# Shaping a minibinder for a Tnp1/En/Spm-like transposase domain

The starting design is a helical, 92-residue minibinder lying across loops and strands of a Transposase Tnp1/En/Spm-like domain-containing protein from Brassicaceae. All structures and binding effects here are computed rather than measured.

Target sequence: MSESTSTSSQHKSTPYQHVKEDKKCKLLDISGENRVVAEGRWSSNNPEQLVHFVPLGHNAVRVWVDVVKVNDTAVWKPTSAIEGMEDAIGTTIAWPEDKVVIF

Starting binder: NRELERAKRELRKLLGNSPKSQRLYDKIIKAIEKYAKHVVKFGVTLEERREGKNILVKMFRKVNPGASSEKVLEVARVIDRLMDAAVEAVLQ

Predicted structure:
């Protein structure tokens, strides 16, 4: 018994860019202290890039948050879903460009 | 574009017709439209694609905290279809 009806969903058309290697970075406290509050990976400084579907904007860096060093650190531009830095682990946030240090 | 419209109808069906479901639908579709335009203009990595999907699934879970794991998976699959179909629609 042969049936050759629907073999439709084998096409994937979205071209994904390969990430060669994001630069590791430290996030400094935005209150003016030179204290490292988190570590992550520098992703973009393009103002039109999206952070949770909102443009990054000027004077900001999109960062993947990997490690939180100071609990209770507030996210720079909080949303209803992300208020503290611990909520941002595993996702991107915006951080002031002058508070991001590549290492 | 036919796949985009089909996926939109499926999402609407899965979310239901309550006022909160309609607002959720609108938010997800608007986010996917922004995503697709962005991807066509700038590209996307696989990690970024996964982040976008996870955010959209989280939007569903927040509005529907009692949804079964099976329901969440169905919604997630339709969101995957929407994200890909929306990019294709913008490319055309």
């Amino acid at each position: 018994m042969s049936e050759s009806t629907s073999t439709s969903s084998q096409h994937k058309s979205t071209p994904y860019q390969h990430v060669k290697e994001d630069k590791k970075c430290k996030l400094l406290d935005i209150s003016g202290e030179n204290r490292v509050v988190a570590e992550g990976r520098w992703s973009s400084n393009n103002p039109e890039q999206l952070v949770h579907f909102v443009p990054l904007g000027h004077n900001a860096v999109r960062v993947w948050v990997d490690v939180v060093k100071v609990n209770d650190t507030a996210v720079w531009k909080p949303t209803s879903a992300i208020e503290g830095m611990e909520d941002a682990i595993g996702t991107t946030i915006a951080w002031p460009e002058d508070k991001v240090v590549i290492f | 574009n036919r796949e985009l419209e089909r996926a939109k109808r499926e999402l609407r069906k899965l979310l239901g017709n309550s006022p909160k479901s309609q607002r959720l639908y609108d938010k997800i579709i608007k986010a996917i439209e922004k995503y697709a335009k962005h991807v066509v203009k700038f590209g996307v990595t696989l990690e970024e694609r996964r982040e976008g999907k996870n955010i959209l699934v989280k939007m569903f879970r927040k509005v529907n905290p009692g949804a079964s794991s099976e329901k969440v998976l169905e919604v997630a699959r339709v969101i995957d279809r929407l994200m890909d179909a929306a990019v294709e629609a913008v490319l055309q």

Binder helices 2 and 3 flank target Phe53, the loop between them meets target Tyr16 and Gln17, and helix 4 reaches target Ser13 and Thr14. Each mutant is compared with the parent sequence, meaning the best design so far. Residues belong to the binder unless marked as the target's.

## 1. Helices 2 and 4

Ala31 rests on target Phe53, Phe42 contacts target Gln17 and Glu48, and Glu88 hydrogen-bonds to target Ser13. Do A31V, F42I and E88A strengthen binding?

No, predicted binding is much weaker, with no reliable pose. Alanine cannot supply glutamate's side-chain hydrogen bond, which may contribute.

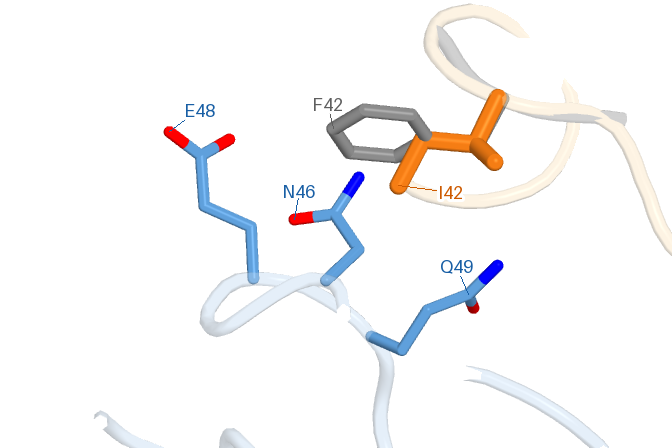
F42I, overlaid on the parent pose near target Glu48 and Gln49, with the old side chain gray, the new one orange and target residues blue. In every panel, a dashed line is a polar contact in that particular model; the description keeps to bonds found in a majority of the models.

## 2. The start of helix 3

Leu46 and Arg49 touch target Tyr16, Glu47 pairs with target Arg41, and Glu51 hydrogen-bonds to target His52, Thr91 and Thr92. Do L46I, E47M, R49V and E51M improve binding, or are they a liability?

They are a large predicted liability, leaving placement uncertain. Hydrophobic side chains probably cannot replace this polar network.

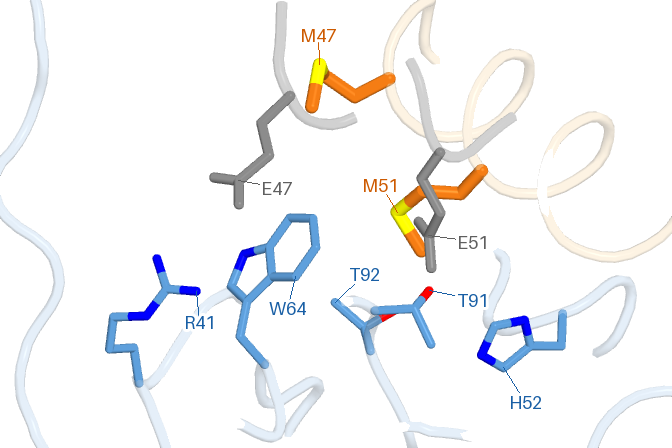
E51M and E47M near target Arg41, His52 and Thr92.

## 3. Helices 2 and 3

Ala31 and Tyr35 lie against target Phe53, Phe42 against target Glu48, and Glu47 against target Arg41 and Trp64. Is binding diminished in the A31G, Y35F, F42Y, E47N mutant?

Yes, sharply, in the prediction. Phe35 and Asn47 preserve the packing, and Tyr42 hydrogen-bonds to target Glu48. However, Gly31 only grazes target Phe53, and the salt bridge and a backbone bond to target Gln17 disappear, plausibly outweighing that gain.

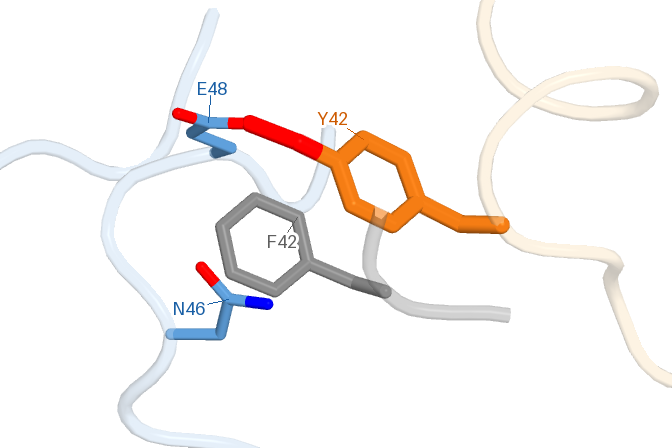
F42Y beside target Asn46 and Glu48.

## 4. The loop and helix 3

Val44 pairs backbones with target Gln17, Glu48 forms a salt bridge with target Arg62, Glu51 bonds to target His52, and Ile55 touches target Phe53. Do V44Q, E48Y, E51H and I55Y strengthen binding?

No, modelled binding falls steeply, without a dependable pose. Three new rings may crowd the interface while two useful acids vanish.

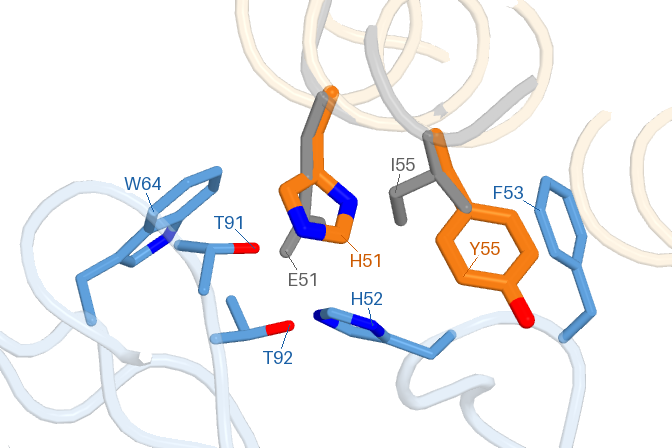
E51H and I55Y, overlaid on the parent pose near target His52 and Phe53.

## 5. Helices 3 and 4

Glu48 pairs with target Arg62, Arg49 hydrogen-bonds to target Tyr16, and Val87 brushes target Thr14. Do E48N, R49F and V87A help or hurt?

They are predicted to hurt greatly, and docking is uncertain. Asparagine lacks the salt bridge's charge and phenylalanine lacks arginine's donors; either could matter.

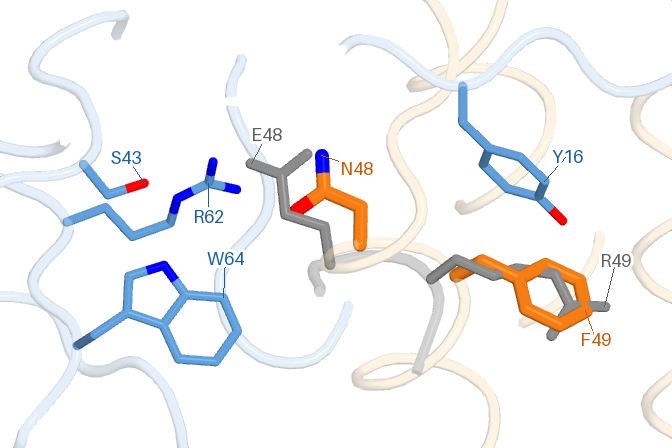
E48N and R49F, overlaid on the parent pose near target Tyr16 and Arg62.

## 6. Four charged positions

Lys34 skims target Leu50 and Phe53, while Glu47, Glu48 and Arg49 engage target Arg41, Arg62 and Tyr16, respectively. Is binding diminished with K34E, E47K, E48L and R49Y?

Yes, computed binding is greatly diminished, and no trustworthy pose emerges. Removing both acids that face target arginines may be too costly.

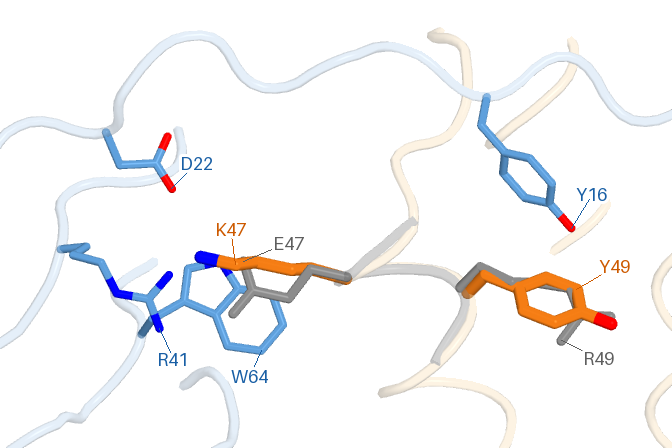
E47K and R49Y, overlaid on the parent pose near target Tyr16 and Arg41.

## 7. Along helix 3

Glu47 and Glu51 lie against target Trp64, and Ile55 against target His52 and Phe53. Do E47M, E51Q and I55F strengthen binding?

No, binding is expected to weaken greatly, with placement unresolved. Glutamine keeps glutamate's shape but trades an acceptor for a donor, possibly upsetting the hydrogen bonds at 51.

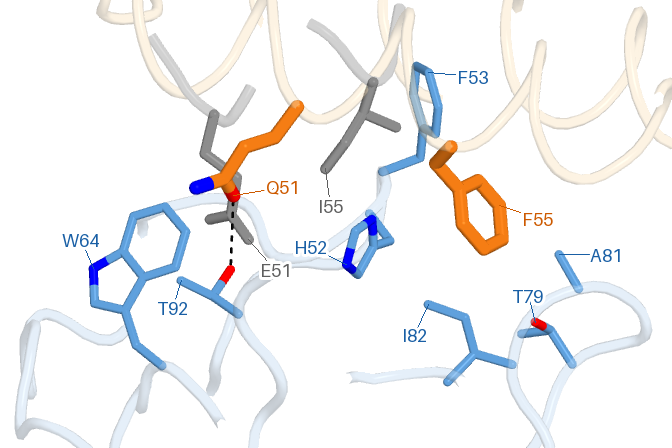
E51Q and I55F near target His52, Phe53 and Trp64.

## 8. Both sides of the loop

Tyr35 touches target Phe53, Phe42 meets target Glu48, Gly43 grazes target Gln17, and Glu51 bonds to target Thr91 and Thr92. Are Y35M, F42A, G43A and E51Q an improvement or a liability?

They are a severe predicted liability, with no convincing pose. Losing two aromatic rings could cost packing, so Gln51 cannot take sole blame.

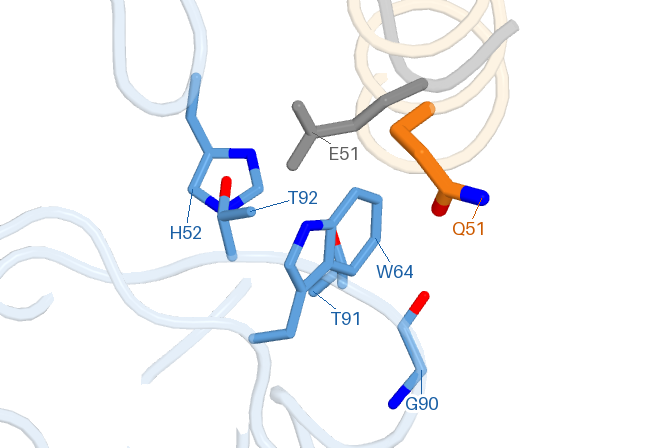
E51Q near target His52, Thr91 and Thr92.

## 9. Positions 38, 49 and 56

His38 hydrogen-bonds to target Gln49, Arg49 to target Tyr16, and Leu56 touches target Phe53. Is binding diminished in the H38Q, R49L, L56Q mutant?

Yes, predicted binding drops heavily, and the pose is doubtful. Leu49 cannot make arginine's hydrogen bond, and polar Gln56 may suit an aromatic neighbour poorly.

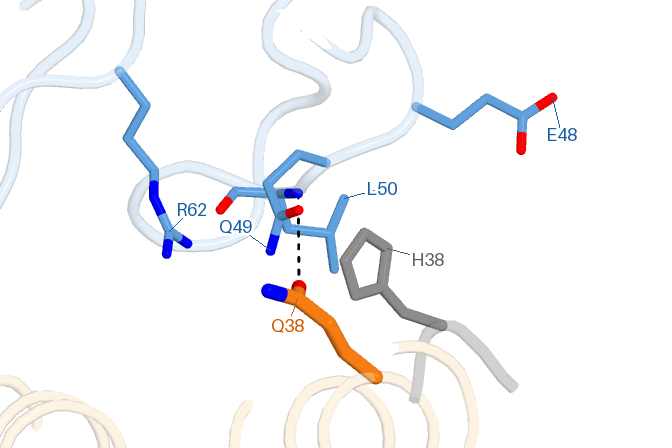
H38Q near target Gln49 and Leu50.

## 10. Positions 42, 43 and 51

Phe42 and Gly43 adjoin target Gln17, while Glu51 bonds to target His52, Thr91 and Thr92. Do F42Y, G43Y and E51K strengthen binding?

No, it is modelled as far weaker, with no settled placement. Lysine cannot accept hydrogen bonds as glutamate does, and replacing glycine may strain the loop.

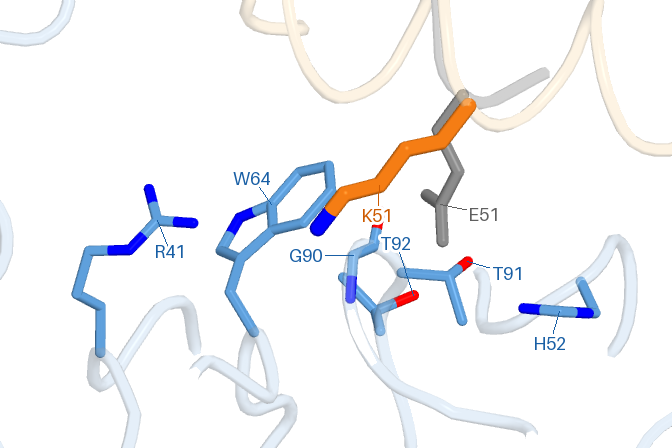
E51K, overlaid on the parent pose near target His52, Thr91 and Thr92.

## 11. Positions 31, 87 and 88

Ala31 meets target Phe53, Val87 brushes target Thr14, and Glu88 bonds to target Ser13. Do A31Y, V87T and E88A improve binding or impair it?

They impair predicted binding badly, leaving no credible pose. Tyrosine may not fit in alanine's space, though Glu88's bond is also removed.

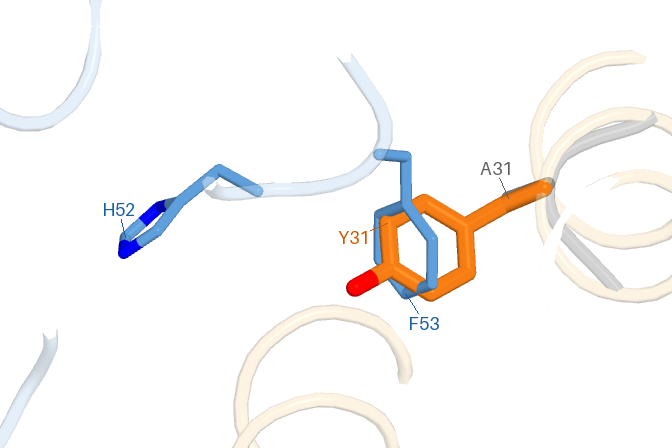
A31Y, overlaid on the parent pose near target His52 and Phe53.

## 12. Across the helix pair

Lys34 skims target Leu50, Glu47 and Glu51 contact target Trp64, and Leu56 meets target Phe53. Is binding diminished with K34M, E47F, E51I and L56P?

Yes, the expected loss is large, and docking is unreliable. Proline may disrupt helix 3, and isoleucine cannot reproduce Glu51's bonds.

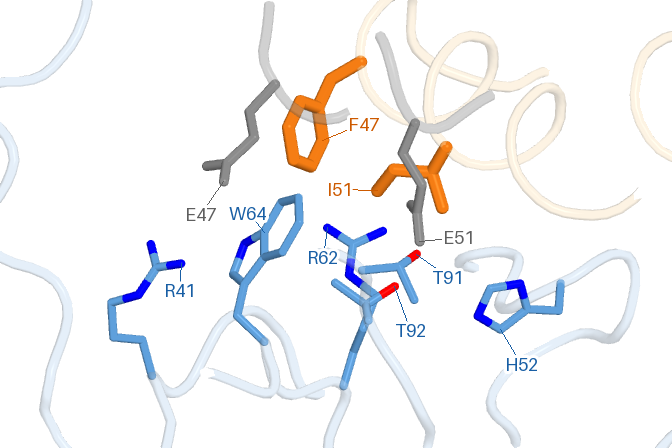
E51I and E47F near target Arg41, Trp64 and Thr92.

## 13. Three helices

His38 bonds to target Gln49, Glu47 contacts target Arg41 and Trp64, Val87 grazes target Thr14, and Glu88 bonds to target Ser13. Do H38Y, E47G, V87N and E88T strengthen binding?

No, computed binding is far weaker. Tyr38 packs without the hydrogen bond, Gly47 hardly reaches target Trp64, Asn87 remains marginal, and Thr88 has no lasting contact. These losses apparently outweigh a new bond from Lys34 to the target Phe53 backbone.

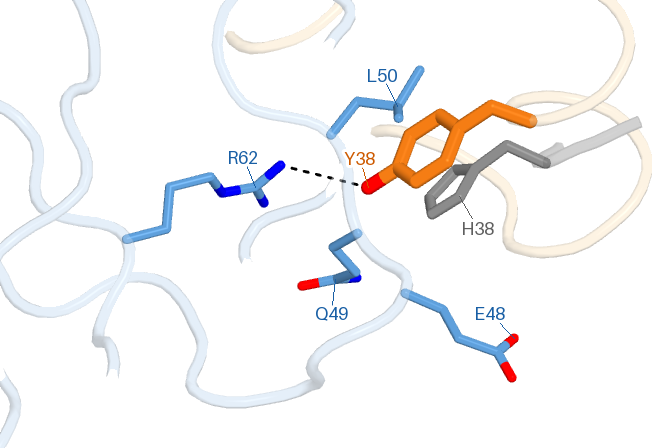
H38Y near target Glu48, Gln49 and Leu50.

## 14. Positions 34, 35, 49 and 51

Lys34 and Tyr35 border target Phe53, Arg49 bonds to target Tyr16, and Glu51 to target His52, Thr91 and Thr92. Are K34A, Y35I, R49I and E51D a benefit or a liability?

They are a major predicted liability, without a clear pose. Aspartate keeps the charge but may be too short, although the other substitutions could be responsible.

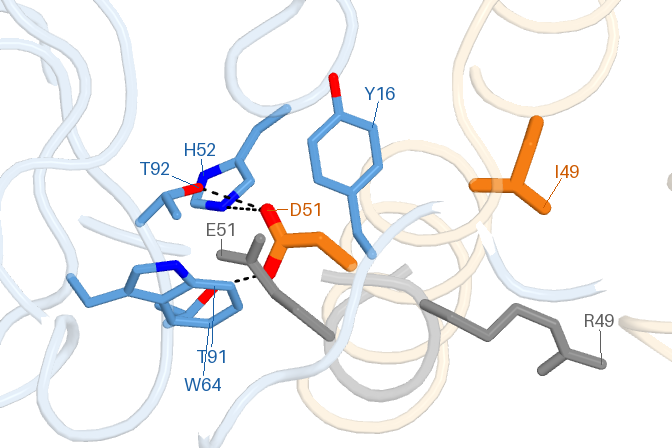
E51D and R49I near target Tyr16, His52 and Thr92.

## 15. Flanking the loop

His38 contacts target Gln49 and Leu50, Phe42 target Gln17 and Glu48, Leu46 target Tyr16, and Glu47 target Arg41 and Trp64. Is binding diminished in the H38Y, F42H, L46E, E47R mutant?

No, predicted binding is enhanced, and this becomes the parent sequence. His42 hydrogen-bonds to target Glu48. Tyr38 also packs there, this time retaining the bond to target Gln49. Glu46 and Arg47 maintain their predecessors' packing, and binder Glu48 adds packing against target Arg62. Together, the gains seem to offset Arg47's like charge near target Arg41, but no substitution is tested alone.

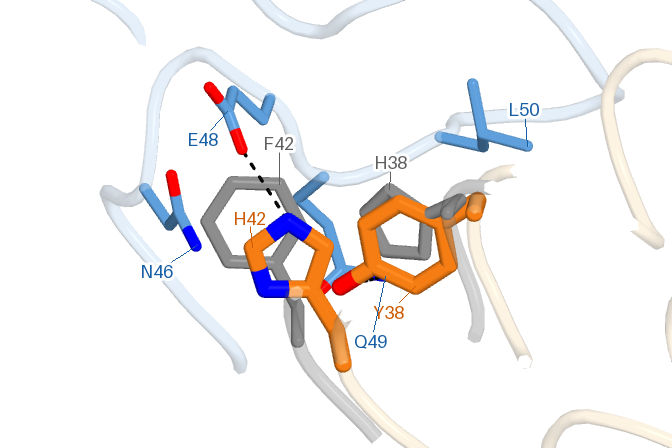
H38Y and F42H near target Glu48, Gln49 and Leu50.

## 16. Positions 31, 59 and 88

In this parent sequence, Ala31 touches target Phe53, Met59 skims target Ser80 and Ala81, and Glu88 rests on target His11. Do A31F, M59Y and E88Y strengthen binding?

No, modelled binding weakens greatly, and placement becomes uncertain. Three added rings may prevent close seating.

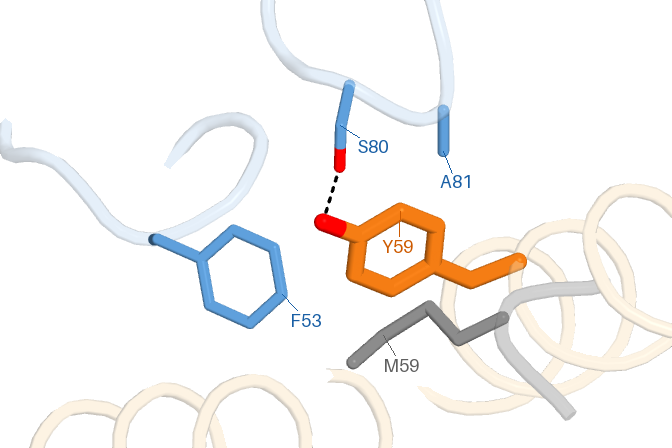
M59Y near target Phe53, Ser80 and Ala81.

## 17. Positions 31, 34 and 84

Ala31 meets target Phe53, Lys34 grazes target Leu50 and Phe53, and Asp84 brushes target His11 and Thr14. Do A31R, K34E and D84Y help or hurt?

They hurt predicted binding severely. Arg31 still touches target Phe53, and Glu34 stays peripheral. Tyr84 reaches target Tyr16, perhaps displacing Glu46 and Arg49, which lose their packing there. Glu51 also loses its bond to target His52.

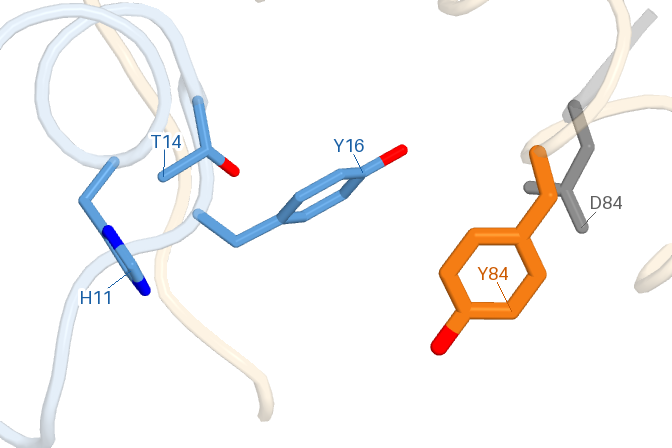
D84Y near target His11, Thr14 and Tyr16.

## 18. Positions 34, 38 and 46

Lys34 skims target Leu50 and Phe53, Tyr38 contacts target Glu48, Gln49 and Leu50, and Glu46 touches target Tyr16. Is binding diminished with K34V, Y38H and E46Y?

No, it is predicted to improve, making this the parent sequence. Val34 settles against target Leu50, the restored His38 keeps the bond to target Gln49, and Tyr46 only brushes target Tyr16. The hydrophobic valine–leucine contact is a plausible reason, though it is not isolated.

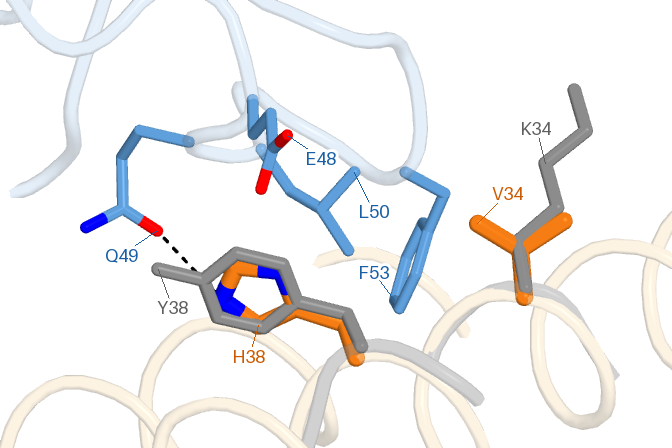
Y38H and K34V near target Gln49, Leu50 and Phe53.

## 19. Positions 31, 43 and 91

Ala31 rests on target Phe53, Gly43 grazes target Pro15 and Gln17, and Leu91 skims target Lys12 and Ser13. Do A31W, G43L and L91A strengthen binding?

No, expected binding is far weaker, with no secure pose, so the parent sequence stands. Tryptophan may crowd the interface, and leucine may distort the loop.

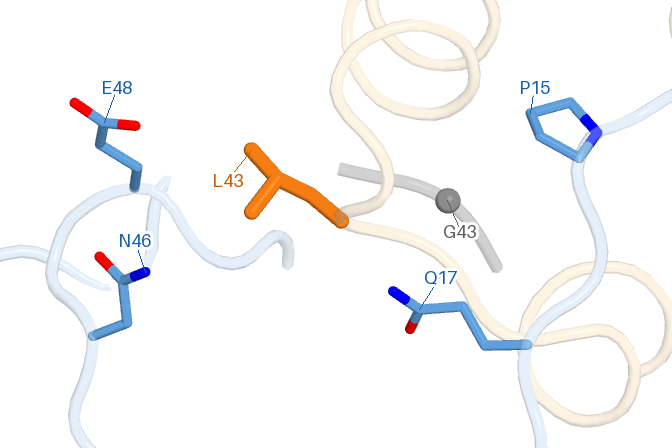
G43L, overlaid on the parent pose near target Pro15 and Gln17.

## What this target wants

Mutant 18 is the best overall, with a confidently modelled interface and far better predicted binding than the start. Its net substitutions are K34V, F42H, L46Y and E47R.

Final binder: NRELERAKRELRKLLGNSPKSQRLYDKIIKAIEVYAKHVVKHGVTYRERREGKNILVKMFRKVNPGASSEKVLEVARVIDRLMDAAVEAVLQ

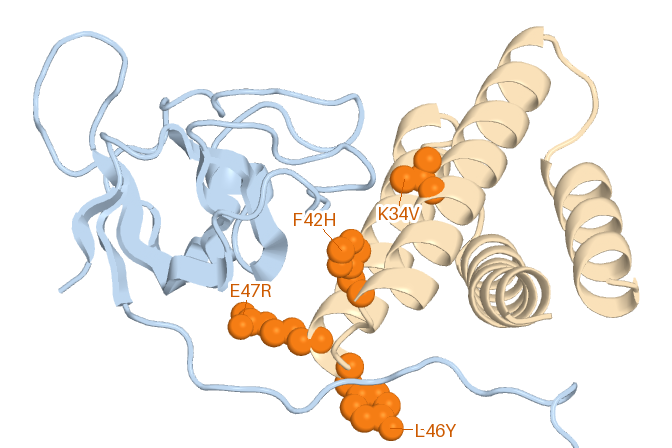
The final complex, with the target pale blue, the binder pale orange and side chains that differ from the start as orange spheres.

The predictions favor a hydrophobic patch: small Ala31, aromatic Tyr35 and aliphatic Ile55 and Leu56 around target Phe53, with Val34 on target Leu50. They also favor well-placed polar groups. Glu51 bonds to target His52, Thr91 and Thr92, binder Glu48 pairs with target Arg62, His38 bonds to target Gln49, and Lys41 and His42 engage target Glu48.

Long side chains at 47 and 49, both arginines here, lie against target Trp64 and Tyr16, respectively; the original salt bridge at 47 appears dispensable. The loop keeps Gly43, with Val44 bonding backbone to backbone with target Pro15 and Gln17.

The predictions disfavor replacing Ala31, Gly43, Glu48, Arg49 or Glu51, enlarging Ile55, and putting a polar residue or proline at 56. Every mutant that does so fares much worse, but each carries several substitutions, so these individual preferences remain inferences.